Engineer: The target is an SCP2 domain-containing protein from Bacillariophyta.

Target sequence: MSSTSEVFAAMSEAVAGNGGKSLQRKFKQGKVVFTINGDNVYSLDLSSPTDCKVAEGDIFDGKADLQVLCTEEVMGKMINKEIQPQQAFMKGMLKIKGKMNLAMKLTAVLAATRKKLPTSKL

Starting binder sequence: SKAERAAREADRLMWQIVDVATAPKIDKKKVYRLFRKLIKTVKDNKMKDLEPIVYDFIAMVKDFMA

Predicted structure:
Amino acid sequence: MSSTSEVFAAMSEAVAGNGGKSLQRKFKQGKVVFTINGDNVYSLDLSSPTDCKVAEGDIFDGKADLQVLCTEEVMGKMINKEIQPQQAFMKGMLKIKGKMNLAMKLTAVLAATRKKLPTSKL
Amino acid sequence: SKAERAAREADRLMWQIVDVATAPKIDKKKVYRLFRKLIKTVKDNKMKDLEPIVYDFIAMVKDFMA
């Protein structure tokens, strides 16, 4: 299971360059805050087509379009396709606050992030 | 504006559908009534960008309830 910092480093790589451009077209503009294990906070900024980024902490000062809360274990399961993000959401394993249209696009971000992770071993 | 109110109504309906569909006892008739109301809201207000998202959302909820 990948650590939280490895996941968000991979997300940062996934949104760089042409990968970020593709995600931008799907999200149009999105400010997302992830809270992992209740206290580990990362921001994903898809609001600029040329400057998508991931940062530690809440860079939006509580004004993100989407807040996503889960455990590190749930995040790992979604990245490894052990559970689909939609199933995790409906089962309450993934708590989402914000616009539902952005929540529905979350799977694209997680898929792109997964492609940037090193091959994990059991 | 009218477009902003329609978008907020569609969002409110989607969250209401999740609440009903995840209740300990699912009222499937109410879920399907809300699906129809959501589709009508999107179509009546010509929200072309939201239409595919709404259909994906409906499919997700149907799959969960199956």

Analyst: All the structures and binding effects here come from computation rather than measurement.

Engineer: What is your verdict on the first trial, p.Asp11Asn, p.Trp15Thr and p.Phe57Leu in the binder: a help, a hindrance, or neither?

Analyst: A large predicted hindrance. In the starting design, our current lead, Trp15 lies against target Phe89 and Met100 and hydrogen-bonds to the backbone of target Gly98. Binder Asp11 bonds to the backbone of target Met100, while binder Phe57 covers target Met100 and Met104. The variant has no reliable pose, perhaps because shrinking both aromatics removes too much nonpolar surface.

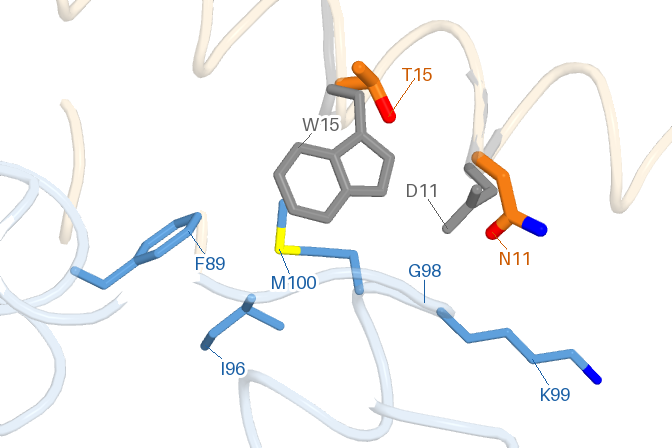
Binder p.Trp15Thr and p.Asp11Asn are overlaid on the earlier pose, old side chains gray and new ones orange, with target Phe89, Ile96, Gly98, Lys99 and Met100 in blue. Only one of the repeated predictions is pictured each time, with dashes for its possible hydrogen bonds; the text goes by what most predictions agree on, which may be fewer bonds.

Engineer: Claim: the variant with p.Ile53Thr and p.Phe64Glu is predicted to bind better than the current lead. Agree or disagree?

Analyst: Disagree; it is predicted to bind far worse. Binder Ile53 rests on target Asn101, Met104 and Lys105, and binder Phe64 on target Met90. Charged glutamate may be a poor neighbour for methionine, but the variant's placement is uncertain and neither mutation is tested alone.

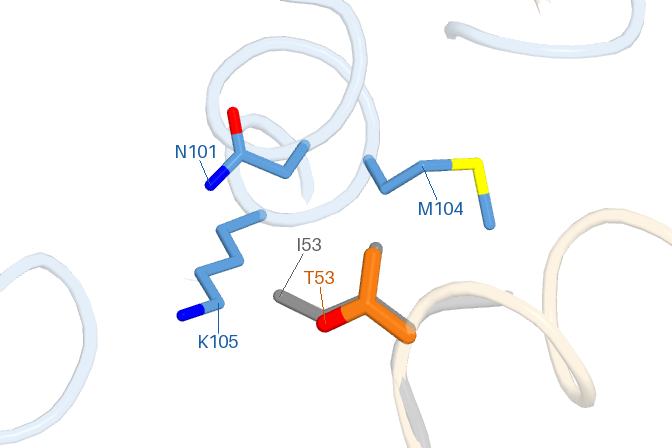
Binder p.Ile53Thr is shown with target Asn101, Met104 and Lys105.

Engineer: Suppose p.Ala21Ile, p.Thr22Phe and p.Phe64Glu were present. Would you expect a poorer binder?

Analyst: Yes, a far poorer one is predicted. Binder Ala21 and Thr22 only graze target Met90. Enlarging them might crowd that spot just as Phe64 gives way to a charge, though there is no dependable pose to confirm it.

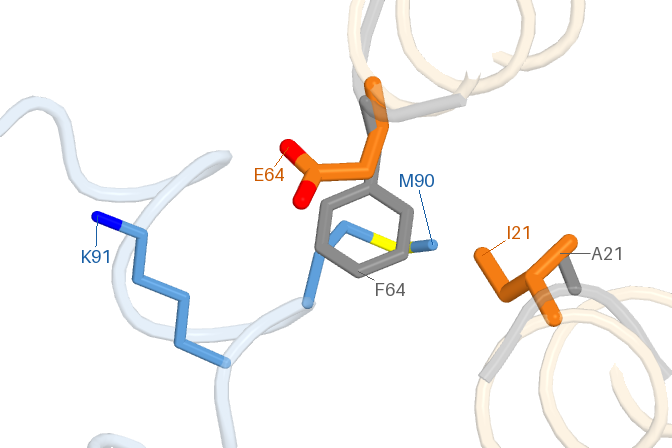
Binder p.Phe64Glu and p.Ala21Ile are overlaid on the earlier pose near target Met90 and Lys91.

Engineer: Do p.Asp11Gly and p.Phe57Tyr help, hinder, or neither?

Analyst: They greatly hinder predicted binding, and the new contacts are unclear. Glycine has no side chain to reach the backbone of target Met100 and can loosen a helix. Tyrosine may also push a polar hydroxyl against target Met100 and Met104.

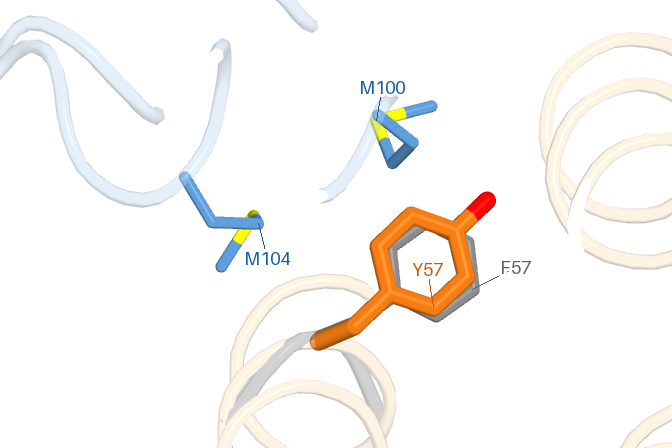
Binder p.Phe57Tyr is overlaid on the earlier pose beside target Met100 and Met104.

Engineer: Claim: p.Leu50Phe with p.Phe57Val improves on the current lead. Do you agree?

Analyst: I disagree; modelled binding is far worse, with no convincing placement. Binder Leu50 only brushes target Asn101, so a ring there has no obvious role. Valine at 57 probably cannot span the target methionines as phenylalanine does.

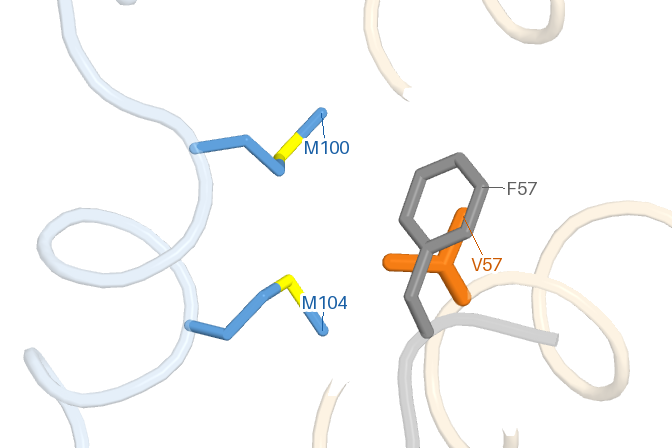
Binder p.Phe57Val is shown with target Met100 and Met104.

Engineer: With p.Met14Leu and p.Ile53Asp, would the binder be poorer?

Analyst: Yes, it is predicted to be poorer. Binder Met14 leans on target Met100, and branched leucine may fit differently. Aspartate at 53 would bring a charge near target Met104. Both explanations are tentative, since the variant's pose is unresolved.

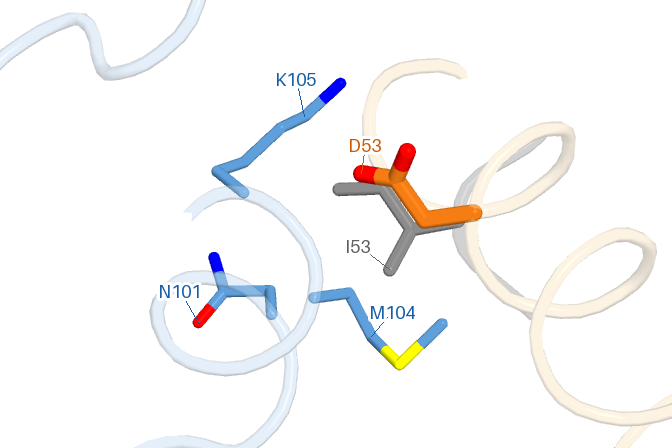
Binder p.Ile53Asp is overlaid on the earlier pose near target Asn101, Met104 and Lys105.

Engineer: Your verdict on p.Asp11Asn with p.Phe64His: a help, a hindrance, or neither?

Analyst: A predicted help, and this becomes the current lead. Binder Asn11 keeps the hydrogen bond to the backbone of target Met100, so that bond apparently needs no charge. Binder His64 keeps a ring against target Met90, and binder Trp15 gains contact with target Lys97. The credit cannot be divided between the mutations.

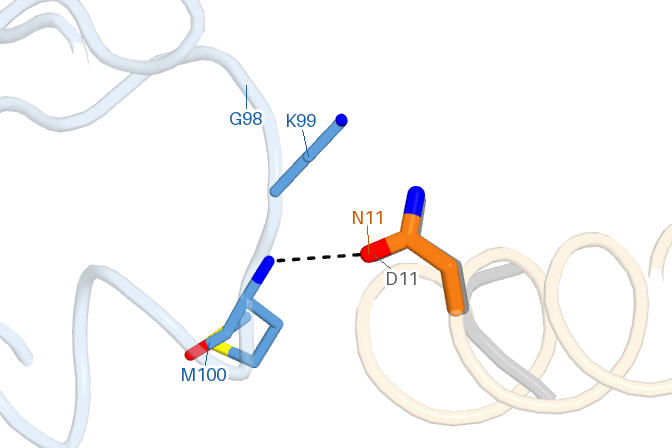
Binder p.Asp11Asn is shown with target Gly98, Lys99 and Met100.

Engineer: Claim: adding p.Val18Ile and p.Thr22Phe beats this new lead. Agree or disagree?

Analyst: Disagree; computed binding is far worse. Binder Val18 sits against target Phe89, and binder Thr22, a helical turn away, skims target Met90. The added bulk may not fit, but no trustworthy pose shows where.

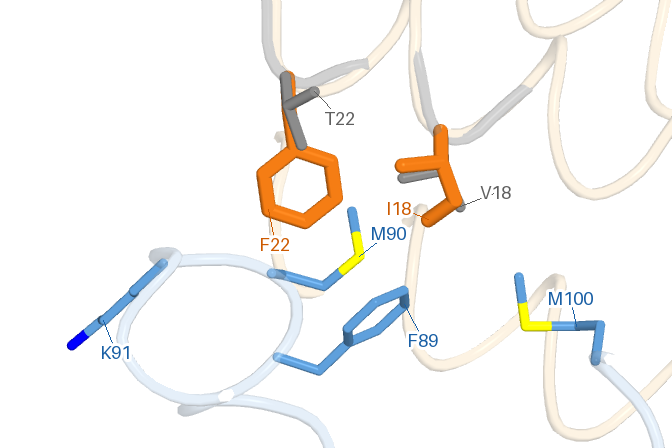
Binder p.Val18Ile and p.Thr22Phe are overlaid on the earlier pose near target Phe89, Met90, Lys91 and Met100.

Engineer: Suppose the current lead carried p.Val18Phe and p.Met60Gln. Would it be poorer?

Analyst: Yes, far poorer in the prediction, with no settled pose. Binder Met60 nestles among target Gln86, Phe89, Met90 and Met104. Glutamine has similar length, but its polar amide probably suits that mostly oily patch badly. A ring at binder position 18 might also crowd target Phe89.

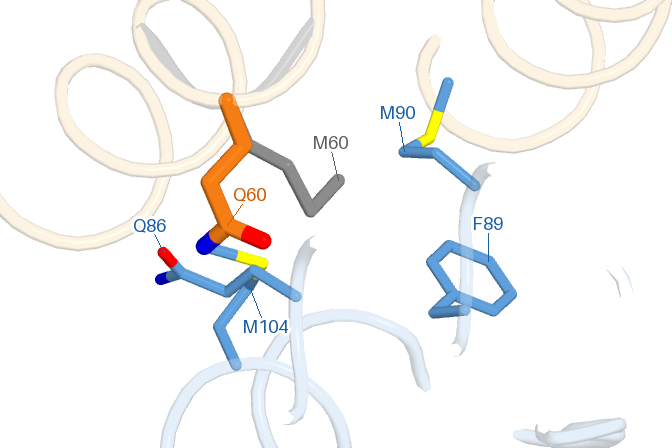
Binder p.Met60Gln is overlaid on the earlier pose among target Gln86, Phe89, Met90 and Met104.

Engineer: Are p.Met14Val, p.Asp49Gly and p.Phe57Leu a help, a hindrance, or neither?

Analyst: A large hindrance to predicted binding. Glycine removes the carboxylate that forms a salt bridge with target Lys28, and the other mutations shorten side chains around target Met100. Any of these could matter, and the variant cannot be placed reliably.

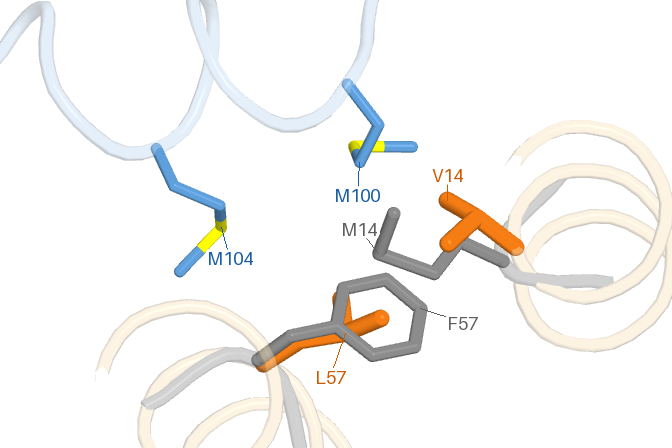
Binder p.Phe57Leu and p.Met14Val are overlaid on the earlier pose beside target Met100 and Met104.

Engineer: Claim: p.Asn11Val with p.Phe57Leu outdoes the current lead. Agree?

Analyst: No, it is expected to bind far worse, and its pose is uncertain. Valine's side chain cannot hydrogen-bond to the backbone of target Met100, and leucine lacks the flat face that suits the target methionines. Every replacement of binder Phe57 so far fares badly, though always alongside other mutations.

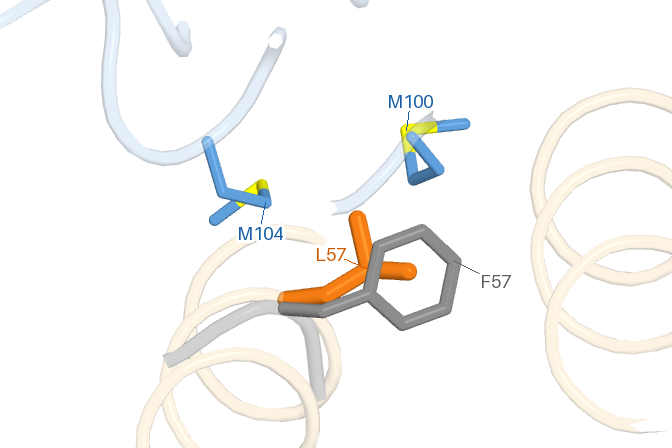
Binder p.Phe57Leu is overlaid on the earlier pose beside target Met100 and Met104.

Engineer: Suppose p.Pro24Gly, p.Thr41Phe and p.Ile53Thr were present. Would the binder be poorer?

Analyst: No, it is predicted to be far better, and it becomes the current lead. Binder Thr53 gives up isoleucine's contact with target Lys105 but stays against target Asn101 and Met104, adding a hydrogen bond to that asparagine. Binder Asn11 gains a bond to the backbone of target Gly98, and binder Leu50 settles onto target Asn101.

Threonine's hydroxyl and methyl plausibly suit this mixed surface, which casts suspicion on p.Phe64Glu in the second trial. Still, binder positions 24, in a loop, and 41, in the second helix, may contribute indirectly, although neither has lasting target contact before or after.

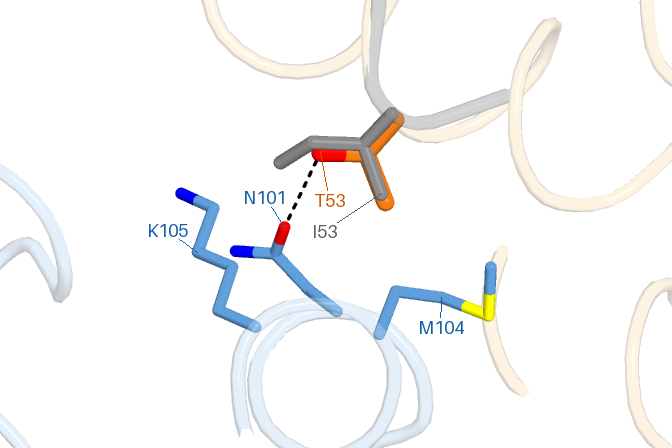
Binder p.Ile53Thr is shown with target Asn101, Met104 and Lys105.

Engineer: What is your verdict on adding p.Val18Ile, p.Thr22Phe and p.Asp63Glu?

Analyst: A large predicted hindrance. Binder Ile18 reaches target Met100 as well as Phe89, and binder Phe22 rests on target Met90, which threonine only skims. Binder position 63 has no steady contact either way. These contacts do not explain the loss.

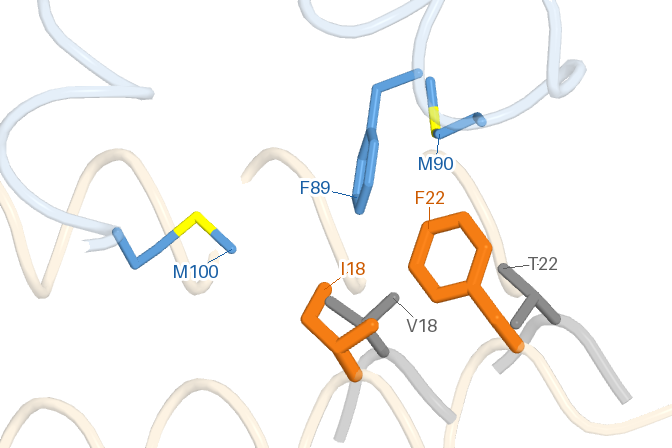
Binder p.Val18Ile and p.Thr22Phe are shown with target Phe89, Met90 and Met100.

Engineer: Claim: just p.Val18Ile and p.Thr22Phe improve the current lead. Agree or disagree?

Analyst: Disagree; predicted binding is again far worse, now without a reliable fit against target Phe89 and Met90. The pair is enough to cause a loss without p.Asp63Glu.

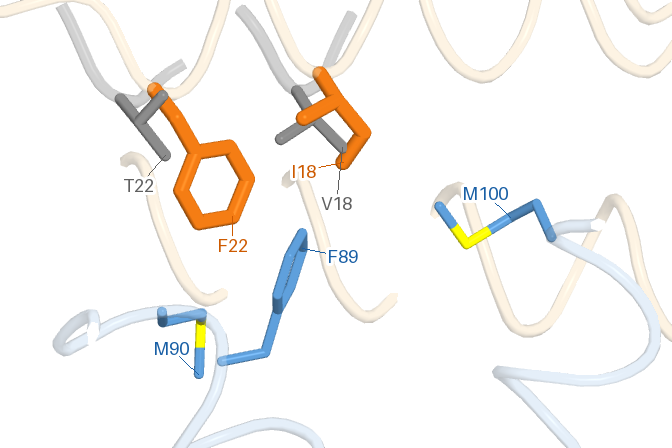
Binder p.Val18Ile and p.Thr22Phe appear beside target Phe89, Met90 and Met100.

Engineer: Suppose p.Val42Ile accompanied p.Val18Ile and p.Thr22Phe. Would that be poorer than the current lead?

Analyst: Yes, far poorer as modelled, with no clear pose. Binder Val42, in the second helix, has no persistent target contact, and enlarging it does not rescue the pair.

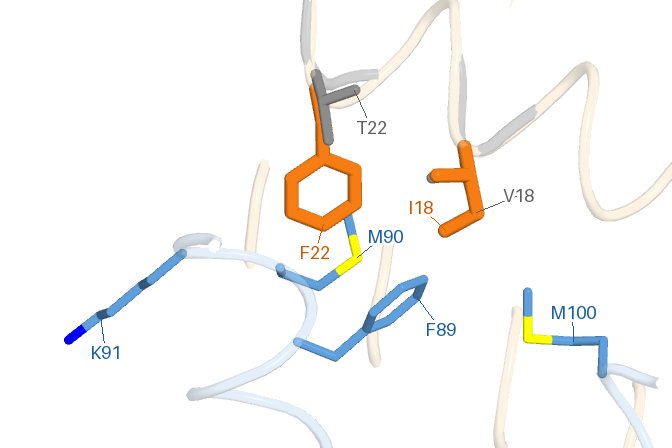
Binder p.Val18Ile and p.Thr22Phe are overlaid on the earlier pose beside target Phe89, Met90, Lys91 and Met100.

Engineer: And p.Ala7Glu with p.Val18Ile: a help, a hindrance, or neither?

Analyst: A predicted help, so both join the current lead. Binder Ile18 keeps valine's contact with target Phe89 and extends to target Met90, plausibly filling a little more nonpolar space. Binder position 7 holds no steady contact before or after, though it may still contribute. This points to p.Thr22Phe as the likely problem in the earlier pairings.

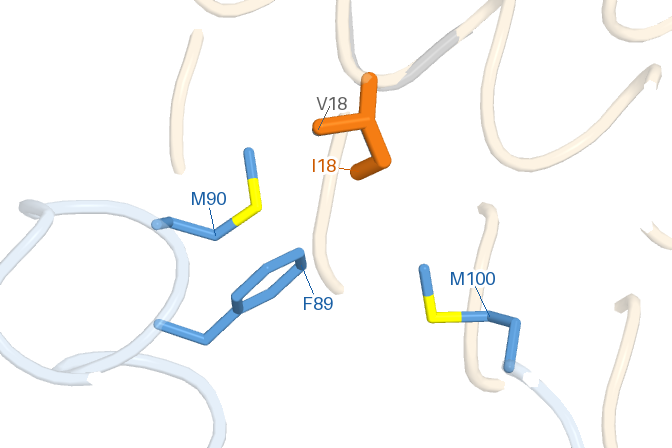
Binder p.Val18Ile is shown with target Phe89, Met90 and Met100.

Engineer: Claim: p.Met14Tyr, p.Ile18Tyr and p.His64Tyr together beat the current lead. Agree or disagree?

Analyst: Disagree; computed binding is far worse. The tyrosines keep the old contacts with target Met100, Phe89 and Met90. Binder Tyr14 adds a hydrogen bond to target Asn101, binder Tyr18 bonds to the backbone of target Phe89, and binder Val61 meets target Met90. However, binder Thr53 loses its bond to target Asn101. That loss or the extra bulk may outweigh the gains, but the contacts do not settle it.

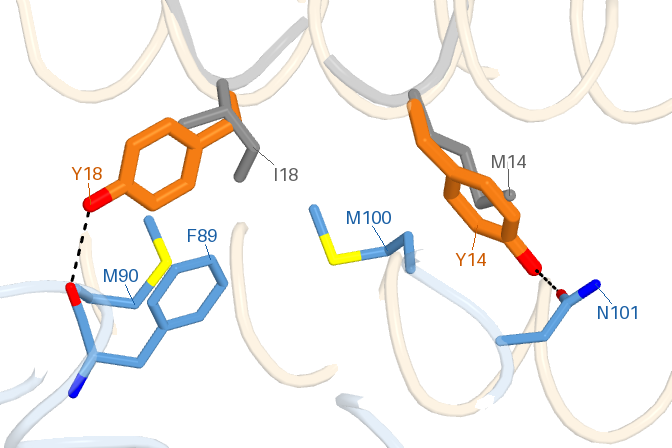
Binder p.Ile18Tyr and p.Met14Tyr are shown with target Phe89, Met90, Met100 and Asn101.

Engineer: Which design is best overall?

Analyst: The one carrying p.Ala7Glu, p.Asp11Asn, p.Val18Ile, p.Pro24Gly, p.Thr41Phe, p.Ile53Thr and p.Phe64His. It is predicted to bind far better than the start, with a confidently modelled interface.

Final sequence: SKAERAEREANRLMWQIIDVATAGKIDKKKVYRLFRKLIKFVKDNKMKDLEPTVYDFIAMVKDHMA

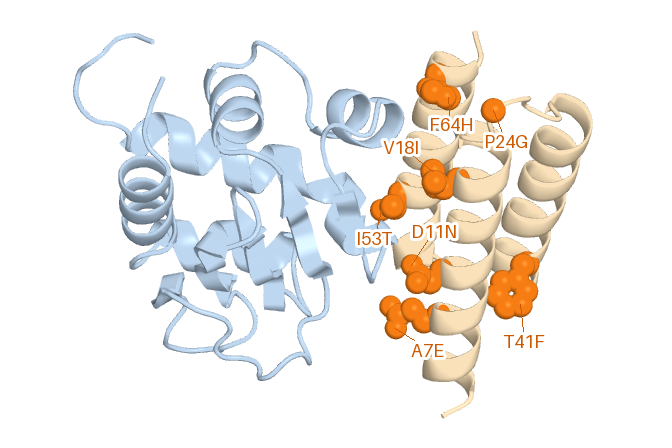
The final complex shows the target in pale blue and the binder in pale orange, with side chains that differ from the start as orange spheres.

Engineer: So what does this target want from a binder?

Analyst: The predictions favor nonpolar cover for target Phe89, Met90, Met100 and Met104, supplied by the binder's first and third helices. On the binder, that means aromatic Trp15 and Phe57, flexible Met14 and Met60, medium-sized Ile18, and a ring such as His64. They also favor neutral hydrogen-bonding groups: binder Asn11 and Trp15 engage the backbone of the target's Gly98 to Met100 stretch, while binder Thr53 bonds to target Asn101, with binder Leu50 alongside. The starting salt bridge to target Lys28 is not among the final contacts.

The predictions disfavor designs that shrink binder Trp15, replace Phe57, make Met60 polar, put acids at 53 or 64, or place large rings at 18 or 22. Because every trial combines mutations, each of these preferences remains an inference.